Nanobody substitutions against a bacterial IPT/TIG domain-containing protein

The starting design is a nanobody that sits against a bacterial IPT/TIG domain-containing protein using all three of its CDR loops. Nothing here has been assayed: the structures and all effects on binding are computed predictions.

Target: MRKLAATIVIMLIASCGGSGLDPYPNDVPTHSPPLITRIDPESASPGDTVTIYGLGYSIIPAYNLVTFGSVSAVADSYDFLDPGSDGEFEILTVVIPDDVEAGINPVMVTVHRITSNDDVSIDIIP

Starting nanobody: QVQLVESGGGLVQPGGSLRLSCAASGFDGIRYSEGWYRQAPGKQRELVARFLGGIYPKYADSVKGRFTISGDNAKNTVYLQMNSLKPEDTAVYYCNAVMVDLSGRRTVDTYWGQGTQVTVSS

Co-folded model of the target and the binder:
């Protein structure tokens, strides 16, 4: 084999076959879209760190793109909890970008081009 | 009613292999995370292997290289292949799943199987 230099390109091209047709690398989650269950705190300012609880996040923090309204940042950390009855299983932390508009902003997480629910919001205080 | 149905446990000799299966029944939702836990007599239940962030497997140090978690989304089934079994692997093995029911409200629920006995004895 030649040096197809980009491992990512090789993996994307080779990711084919019936139930195995997956445009993502083998170690990337593809089961289901990310899901946000809550965000804590529910109001905060640019520069603050918030915690996003949910499911379906990447274990690699930087693969989780967090969008506040129309402004995005990558997550700073990933962790998981033992399963509880309420299903708050996975945790991201992220710093609110400086240019997020004040007021109610929907929060979304995008993992490998799949975007979460948009019905969880944070109140951004100038 | 959602139930996790486990199978594949039994008695094996040291160095042997078993494959555990866990099938979800009574649920037509999305699986977010599945895993296997075990509880030996006199010990707390511990993580053996589970999927994080969708399909990324995490293993307890004591089973790395010997056990493999895998899944079949079409069958709503998760597997634990256990190779090179040791007496210290003797335990009741429990399947765990975190699922979302998309009917009506998006409810996120956690389910446990009944457990299946694995005994490794010469």
């Amino acid at each position: 084999m030649r040096k197809l230099a980009a491992t990512i390109v090789i993996m994307l091209i080779a990711s084919c076959g019936g139930s195995g047709l997956d445009p993502y690398p083998n170690d990337v989650p593809t089961h289901s879209p990310p899901l946000i269950t809550r965000i804590d705190p529910e109001s905060a300012s640019p520069g603050d760190t918030v915690t996003i609880y949910g499911l379906g996040y990447s274990i690699i923090p930087a693969y989780n793109l967090v969008t506040f309204g129309s402004v995005s940042a990558v997550a700073d950390s990933y962790d998981f909890l033992d399963p509880g009855s309420d299903g708050e299983f996975e945790i991201l932390t992220v710093v609110i970008p400086d240019d997020v508009e004040a007021g109610i902003n929907p929060v979304m997480v995008t993992v490998h081009r799949i975007t979460s629910n948009d019905d969880v919001s944070i109140d951004i205080i100038p | 009613q959602v139930q996790l149905v486990e199978s594949g446990g039994g008695l094996v000799q040291p160095g042997g292999s078993l494959r555990l299966s866990c099938a979800a029944s009574g649920f037509d939702g999305i699986r977010y995370s599945e895993g296997w836990y075990r509880q030996a007599p006199g010990k707390q239940r511990e993580l053996v292997a589970r999927f994080l962030g969708g399909i990324y497997p995490k293993y307890a140090d004591s089973v790395k290289g010997r056990f493999t978690i895998s899944g079949d989304n079409a069958k709503n089934t998760v597997y634990l292949q256990m190779n090179s079994l040791k007496p210290e692997d003797t335990a009741v093995y429990y399947c765990n799943a975190v699922m979302v029911d998309l009917s009506g409200r998006r409810t996120v629920d956690t389910y446990w199987g009944q457990g299946t006995q694995v005994t490794v004895s010469s």

Numbering is sequential along each chain, and residues are the nanobody's unless marked as the target's. In CDR1, Tyr32 lies against target Pro33, Leu35 and Leu55. CDR2 covers target Phe80 and Phe89, while CDR3 surrounds target Pro83 and forms a salt bridge to target Asp119. Each candidate is built on and compared with the reference, the best design so far.

1. What does R50N/Y56D/K58P do in CDR2? Computed binding goes down. Arg50, Tyr56 and Lys58 originally touch target Phe89, Ile59 and Phe80, respectively. Shorter side chains may cover these hydrophobic residues poorly, but the candidate cannot be placed reliably.

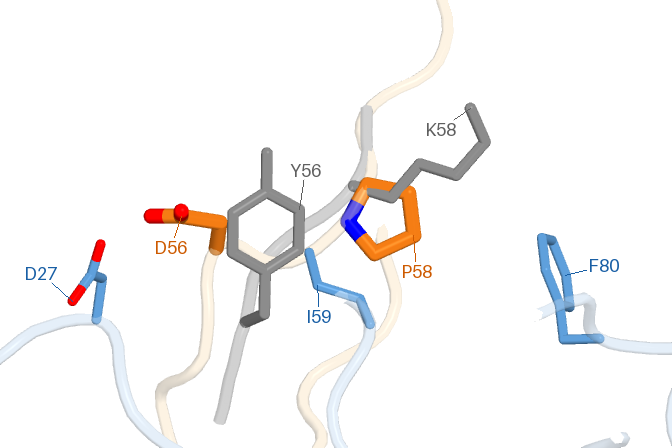
Y56D/K58P overlaid on the reference pose, with old side chains gray, new ones orange, and target Asp27, Ile59 and Phe80 blue. Here and below, any dashes link polar atoms that lie close in one sampled model; the discussion ignores those that don't recur across predictions.

2. How does Y56N/R106K/T110V fare? It is predicted to be deleterious. Valine lacks the hydroxyl with which Thr110 bonds to the backbone of target Gly84, and lysine may alter the salt bridge to target Asp119. Without a dependable pose, these remain guesses.

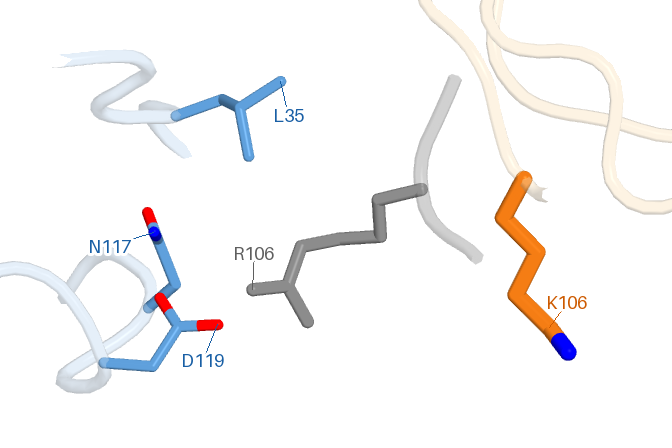
R106K overlaid on the reference pose near target Leu35, Asn117 and Asp119.

3. What about L52M alone? Computed binding drops. Leu52 rests against target Phe80 and Phe89. Methionine's placement is uncertain, but it is also hydrophobic, so leucine's branched shape may be what suits these rings.

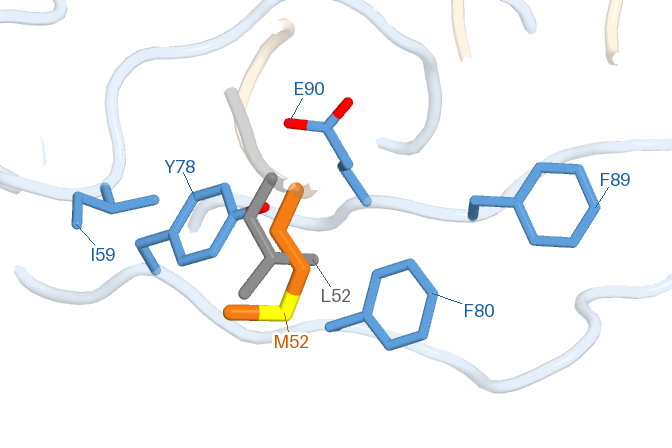
L52M with target Ile59, Phe80 and Phe89.

4. What follows from R106Y in CDR3? The prediction is neutral, and the reference stays. Arginine's salt bridge to target Asp119 disappears, and in a shifted pose tyrosine only grazes target Leu35. The bridge therefore seems dispensable here.

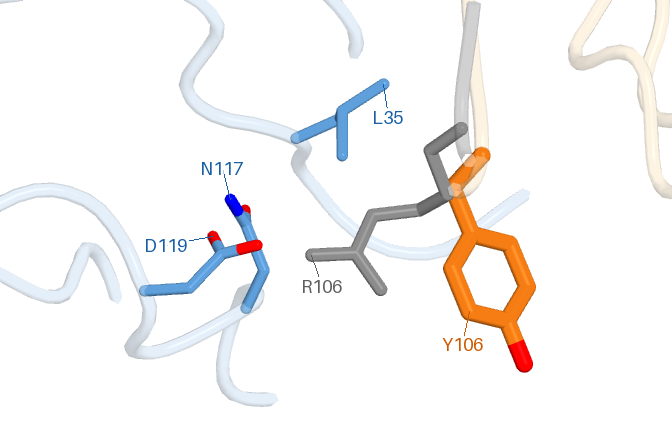
R106Y with target Leu35, Asn117 and Asp119.

5. How does R50K/L52V/V108N compare? Computed binding falls, and no clear pose emerges. Arg50 and Leu52 originally share target Phe89, while Val108 meets target Leu55. Smaller or more polar replacements may fit these surfaces less well.

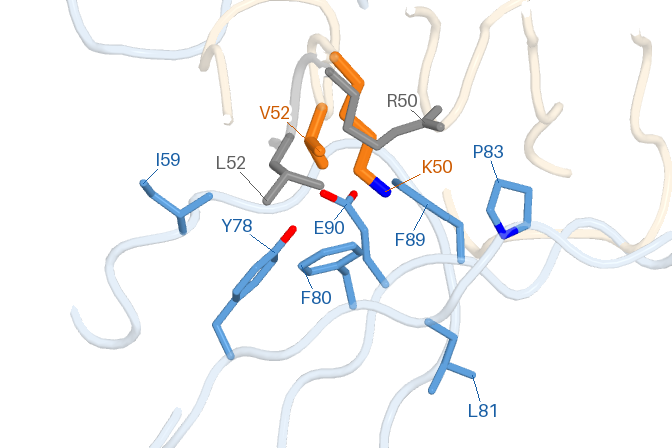
R50K/L52V overlaid on the reference pose near target Phe80 and Phe89.

6. What happens with Y32F in CDR1? It is predicted to be deleterious. Phenylalanine keeps the ring but lacks the hydroxyl, suggesting that tyrosine's hydrogen bond to the backbone of target Pro33 matters in this reference. The new contacts are uncertain.

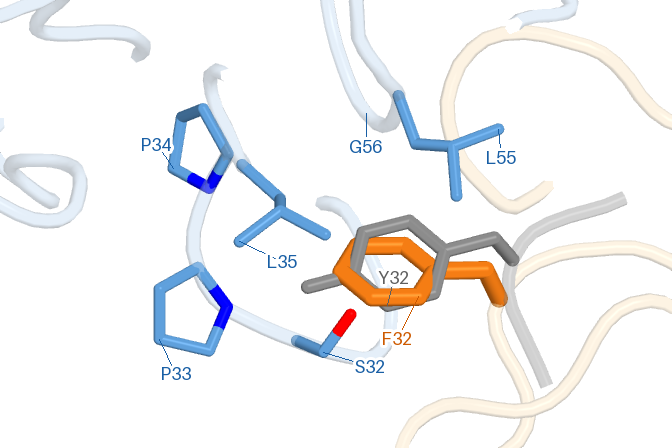
Y32F with target Pro33, Leu35 and Leu55.

7. Where does L52N/I55L/R106E lead? Computed binding goes down, with the pose unresolved. Asparagine would put a polar group by target Phe89, and glutamate a like charge by target Asp119. Ile55's contacts with target Pro29 and His31 may change too.

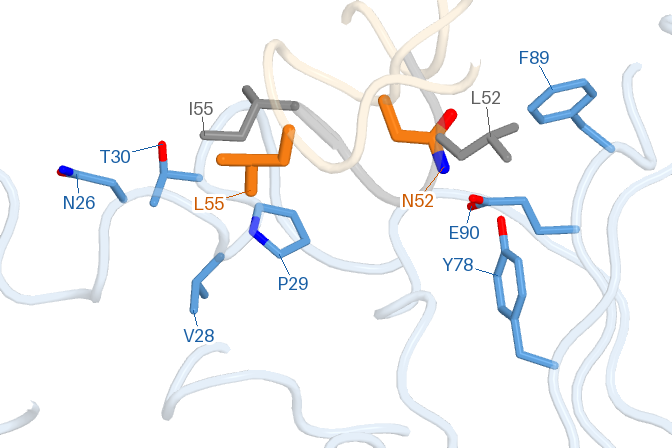
L52N/I55L overlaid on the reference pose near target Pro29 and Phe89.

8. What is the effect of Y32T/G53T/Y56M? The set is predicted to be deleterious. It removes two contacting rings and adds bulk where Gly53's backbone bonds to target Glu90. Any of these could matter, and there is no trustworthy pose to consult.

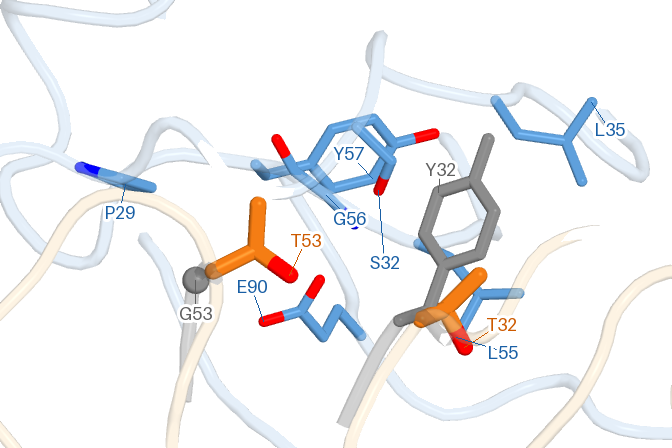
Y32T/G53T overlaid on the reference pose near target Leu35 and Glu90.

9. And Y32H/G53R/V98R? Computed binding declines. Arginines may crowd the places where Gly53 meets target Glu90 and Val98 meets target Leu55 and Pro83. The pose is uncertain, and replacing Tyr32 could also contribute.

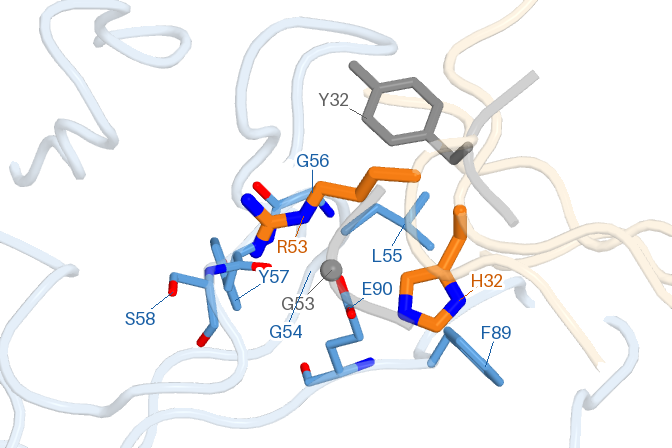
Y32H/G53R overlaid on the reference pose near target Leu55 and Glu90.

10. What does I30Y change in CDR1? It is predicted to be neutral and is not kept. Tyrosine touches target Ser32 as isoleucine does, while the pose moves and Arg106 leaves target Asn117. The larger ring finds no new partner.

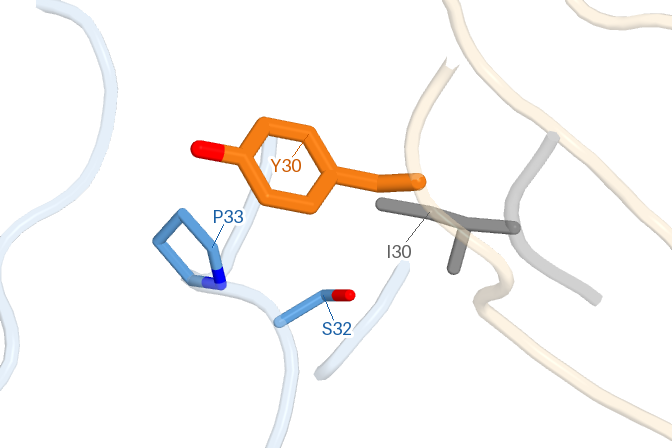
I30Y with target Ser32 and Pro33.

11. How does R50Y/L52W/R106K turn out? Computed binding goes down. Large aromatics may not fit where Arg50 and Leu52 meet target Phe89, though the candidate has no reliable placement and the lysine's effect cannot be separated.

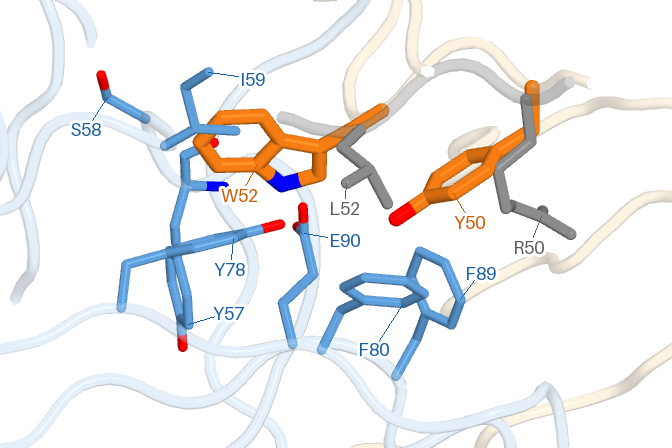
R50Y/L52W overlaid on the reference pose near target Phe80 and Phe89.

12. What about K58F in CDR2? Computed binding goes up, and this candidate becomes the reference. Both side chains touch target Phe80, but an uncharged aromatic ring probably complements it better than a flexible, charged lysine.

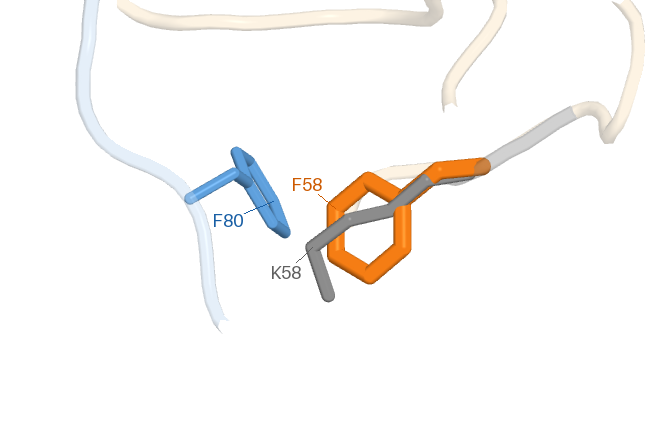
K58F beside target Phe80, with the old binder overlaid on the new pose.

13. What does R50L do? It is predicted to be deleterious. In this reference Arg50 touches target Pro83 and Phe89, whereas leucine reaches only the proline. The pose shifts and Leu52 also loses target Phe89. Uncovering that ring may outweigh new contacts made by Ile30, Arg31 and Ile55.

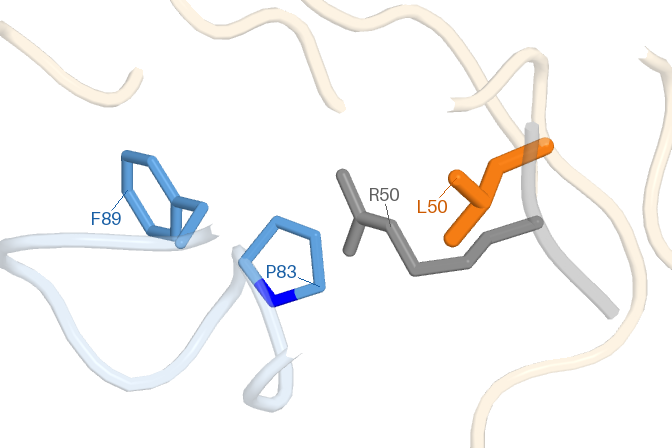
R50L with target Pro83 and Phe89.

14. How does I55A/M99A/D109Y fare? It is predicted to be beneficial, and all three substitutions carry forward. Ala55 gives up isoleucine's contacts with target Tyr24 and Val28, and positions 99 and 109 make no lasting contact before or after. The gain may be indirect: in a shifted pose, Arg31 takes over from Tyr32 at target Ser32 and the Pro33 backbone, and framework Trp112 reaches target Pro83. No single substitution can be credited.

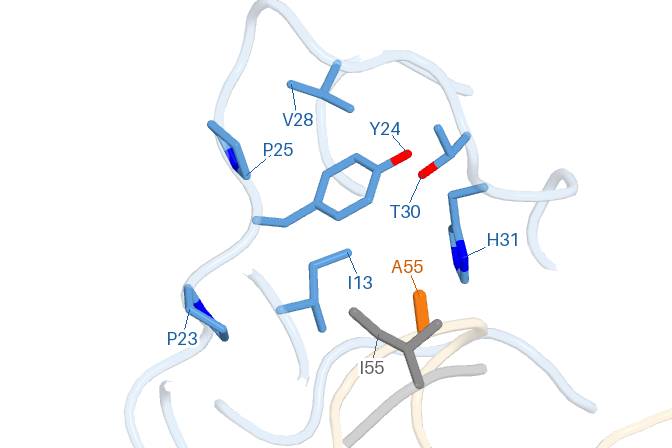
I55A with target Tyr24 and Val28.

15. What follows from G53S? Computed binding falls. Serine keeps the backbone hydrogen bond to target Glu90 and adds a bond to the backbone of target Tyr57 as the pose moves. These contacts do not explain the loss.

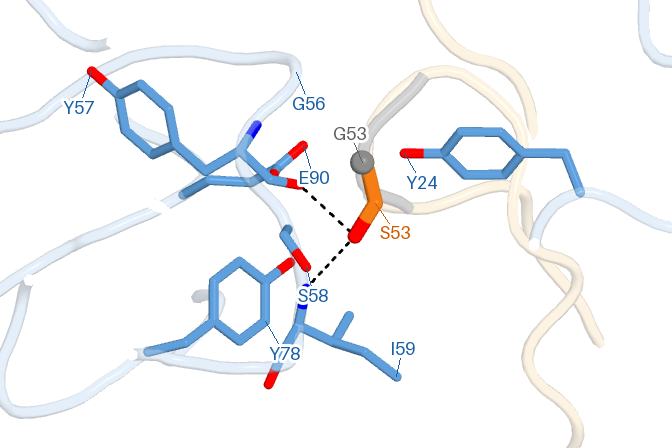
G53S with target Tyr57 and Glu90.

16. What happens with L52G? Computed binding goes down sharply. Leu52 now nestles among target Ile59, Phe80 and Phe89, whereas glycine only brushes target Tyr57 and Glu90. Losing this hydrophobic packing is the likely cause, though the pose also changes and Arg31 loses its hold.

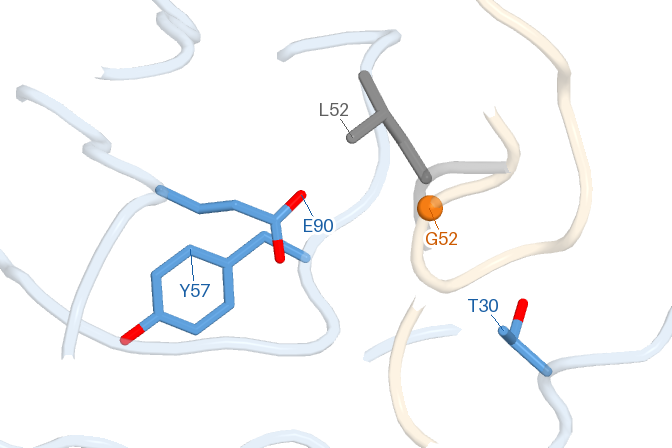
L52G near target Tyr57 and Glu90, with the old binder overlaid on the new pose.

17. What is the effect of T110A in CDR3? Computed binding rises, giving a new reference. Thr110 no longer bonds to target Gly84 at this stage, so its hydroxyl may be expendable, and alanine preserves the contact with target Pro83. In the adjusted pose, Arg106 meets target Thr37 and Val108 bonds backbone to backbone with target Gly87, which may explain the gain.

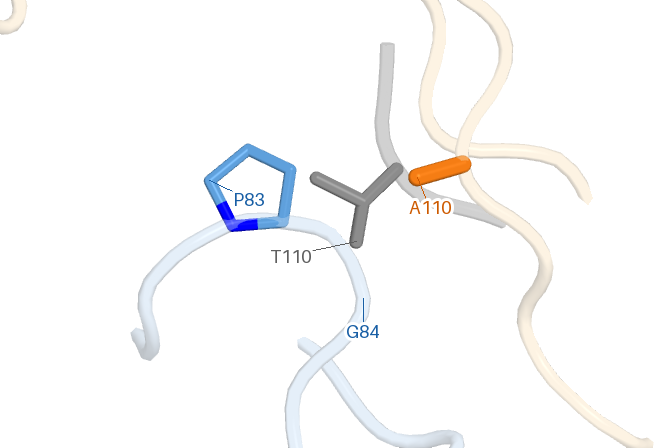
T110A with target Pro83 and Gly84.

18. How does G53S behave on this reference? It is predicted to be strongly deleterious. Serine bonds to the backbones of target Gly56 and Tyr57, but the bond to target Glu90 is lost. As the pose shifts, Arg106 leaves target Thr37 and Val108 leaves target Glu88. Both serine candidates suggest that this site prefers glycine's small size or backbone freedom.

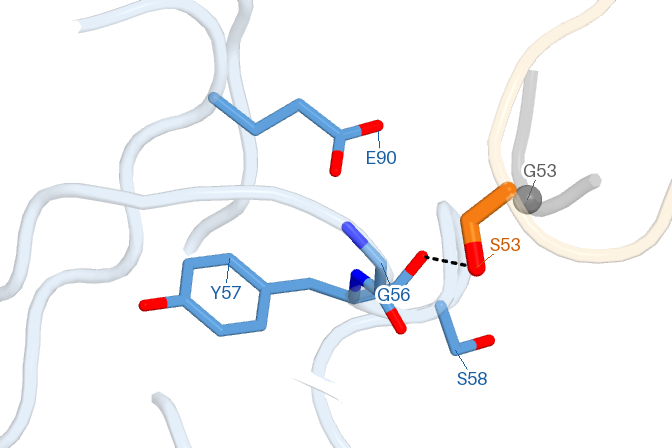
G53S near target Gly56, Tyr57 and Glu90, with the old binder overlaid on the new pose.

The best design carries I55A/K58F/M99A/D109Y/T110A. Its computed binding is far better than the starting design's, with moderate confidence in the modelled interface.

Final nanobody: QVQLVESGGGLVQPGGSLRLSCAASGFDGIRYSEGWYRQAPGKQRELVARFLGGAYPFYADSVKGRFTISGDNAKNTVYLQMNSLKPEDTAVYYCNAVAVDLSGRRTVYAYWGQGTQVTVSS

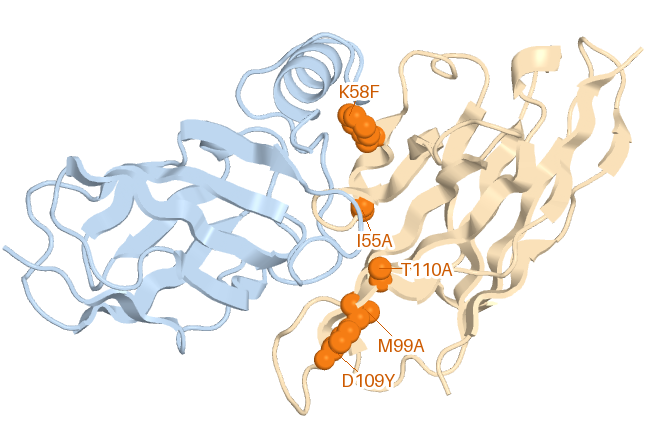
The final complex, with the target pale blue, the nanobody pale orange and the substituted side chains as orange spheres.

The predictions favor a binder that covers the target's Ile59, Phe80 and Phe89 with well-fitted side chains: branched leucine at 52, an aromatic ring at 58 and long arginine at 50. They also favor enclosing target Pro83 with Tyr37, Asn96, Val98, Trp112 and a small alanine at 110. Hydrogen bonds from Arg31, Gly53 and Val108 border this packing, while positions 30 and 106 tolerate tyrosine in the starting design. They argue against shrinking or reshaping Leu52, shortening Arg50, or giving Gly53 a side chain, even one that adds hydrogen bonds.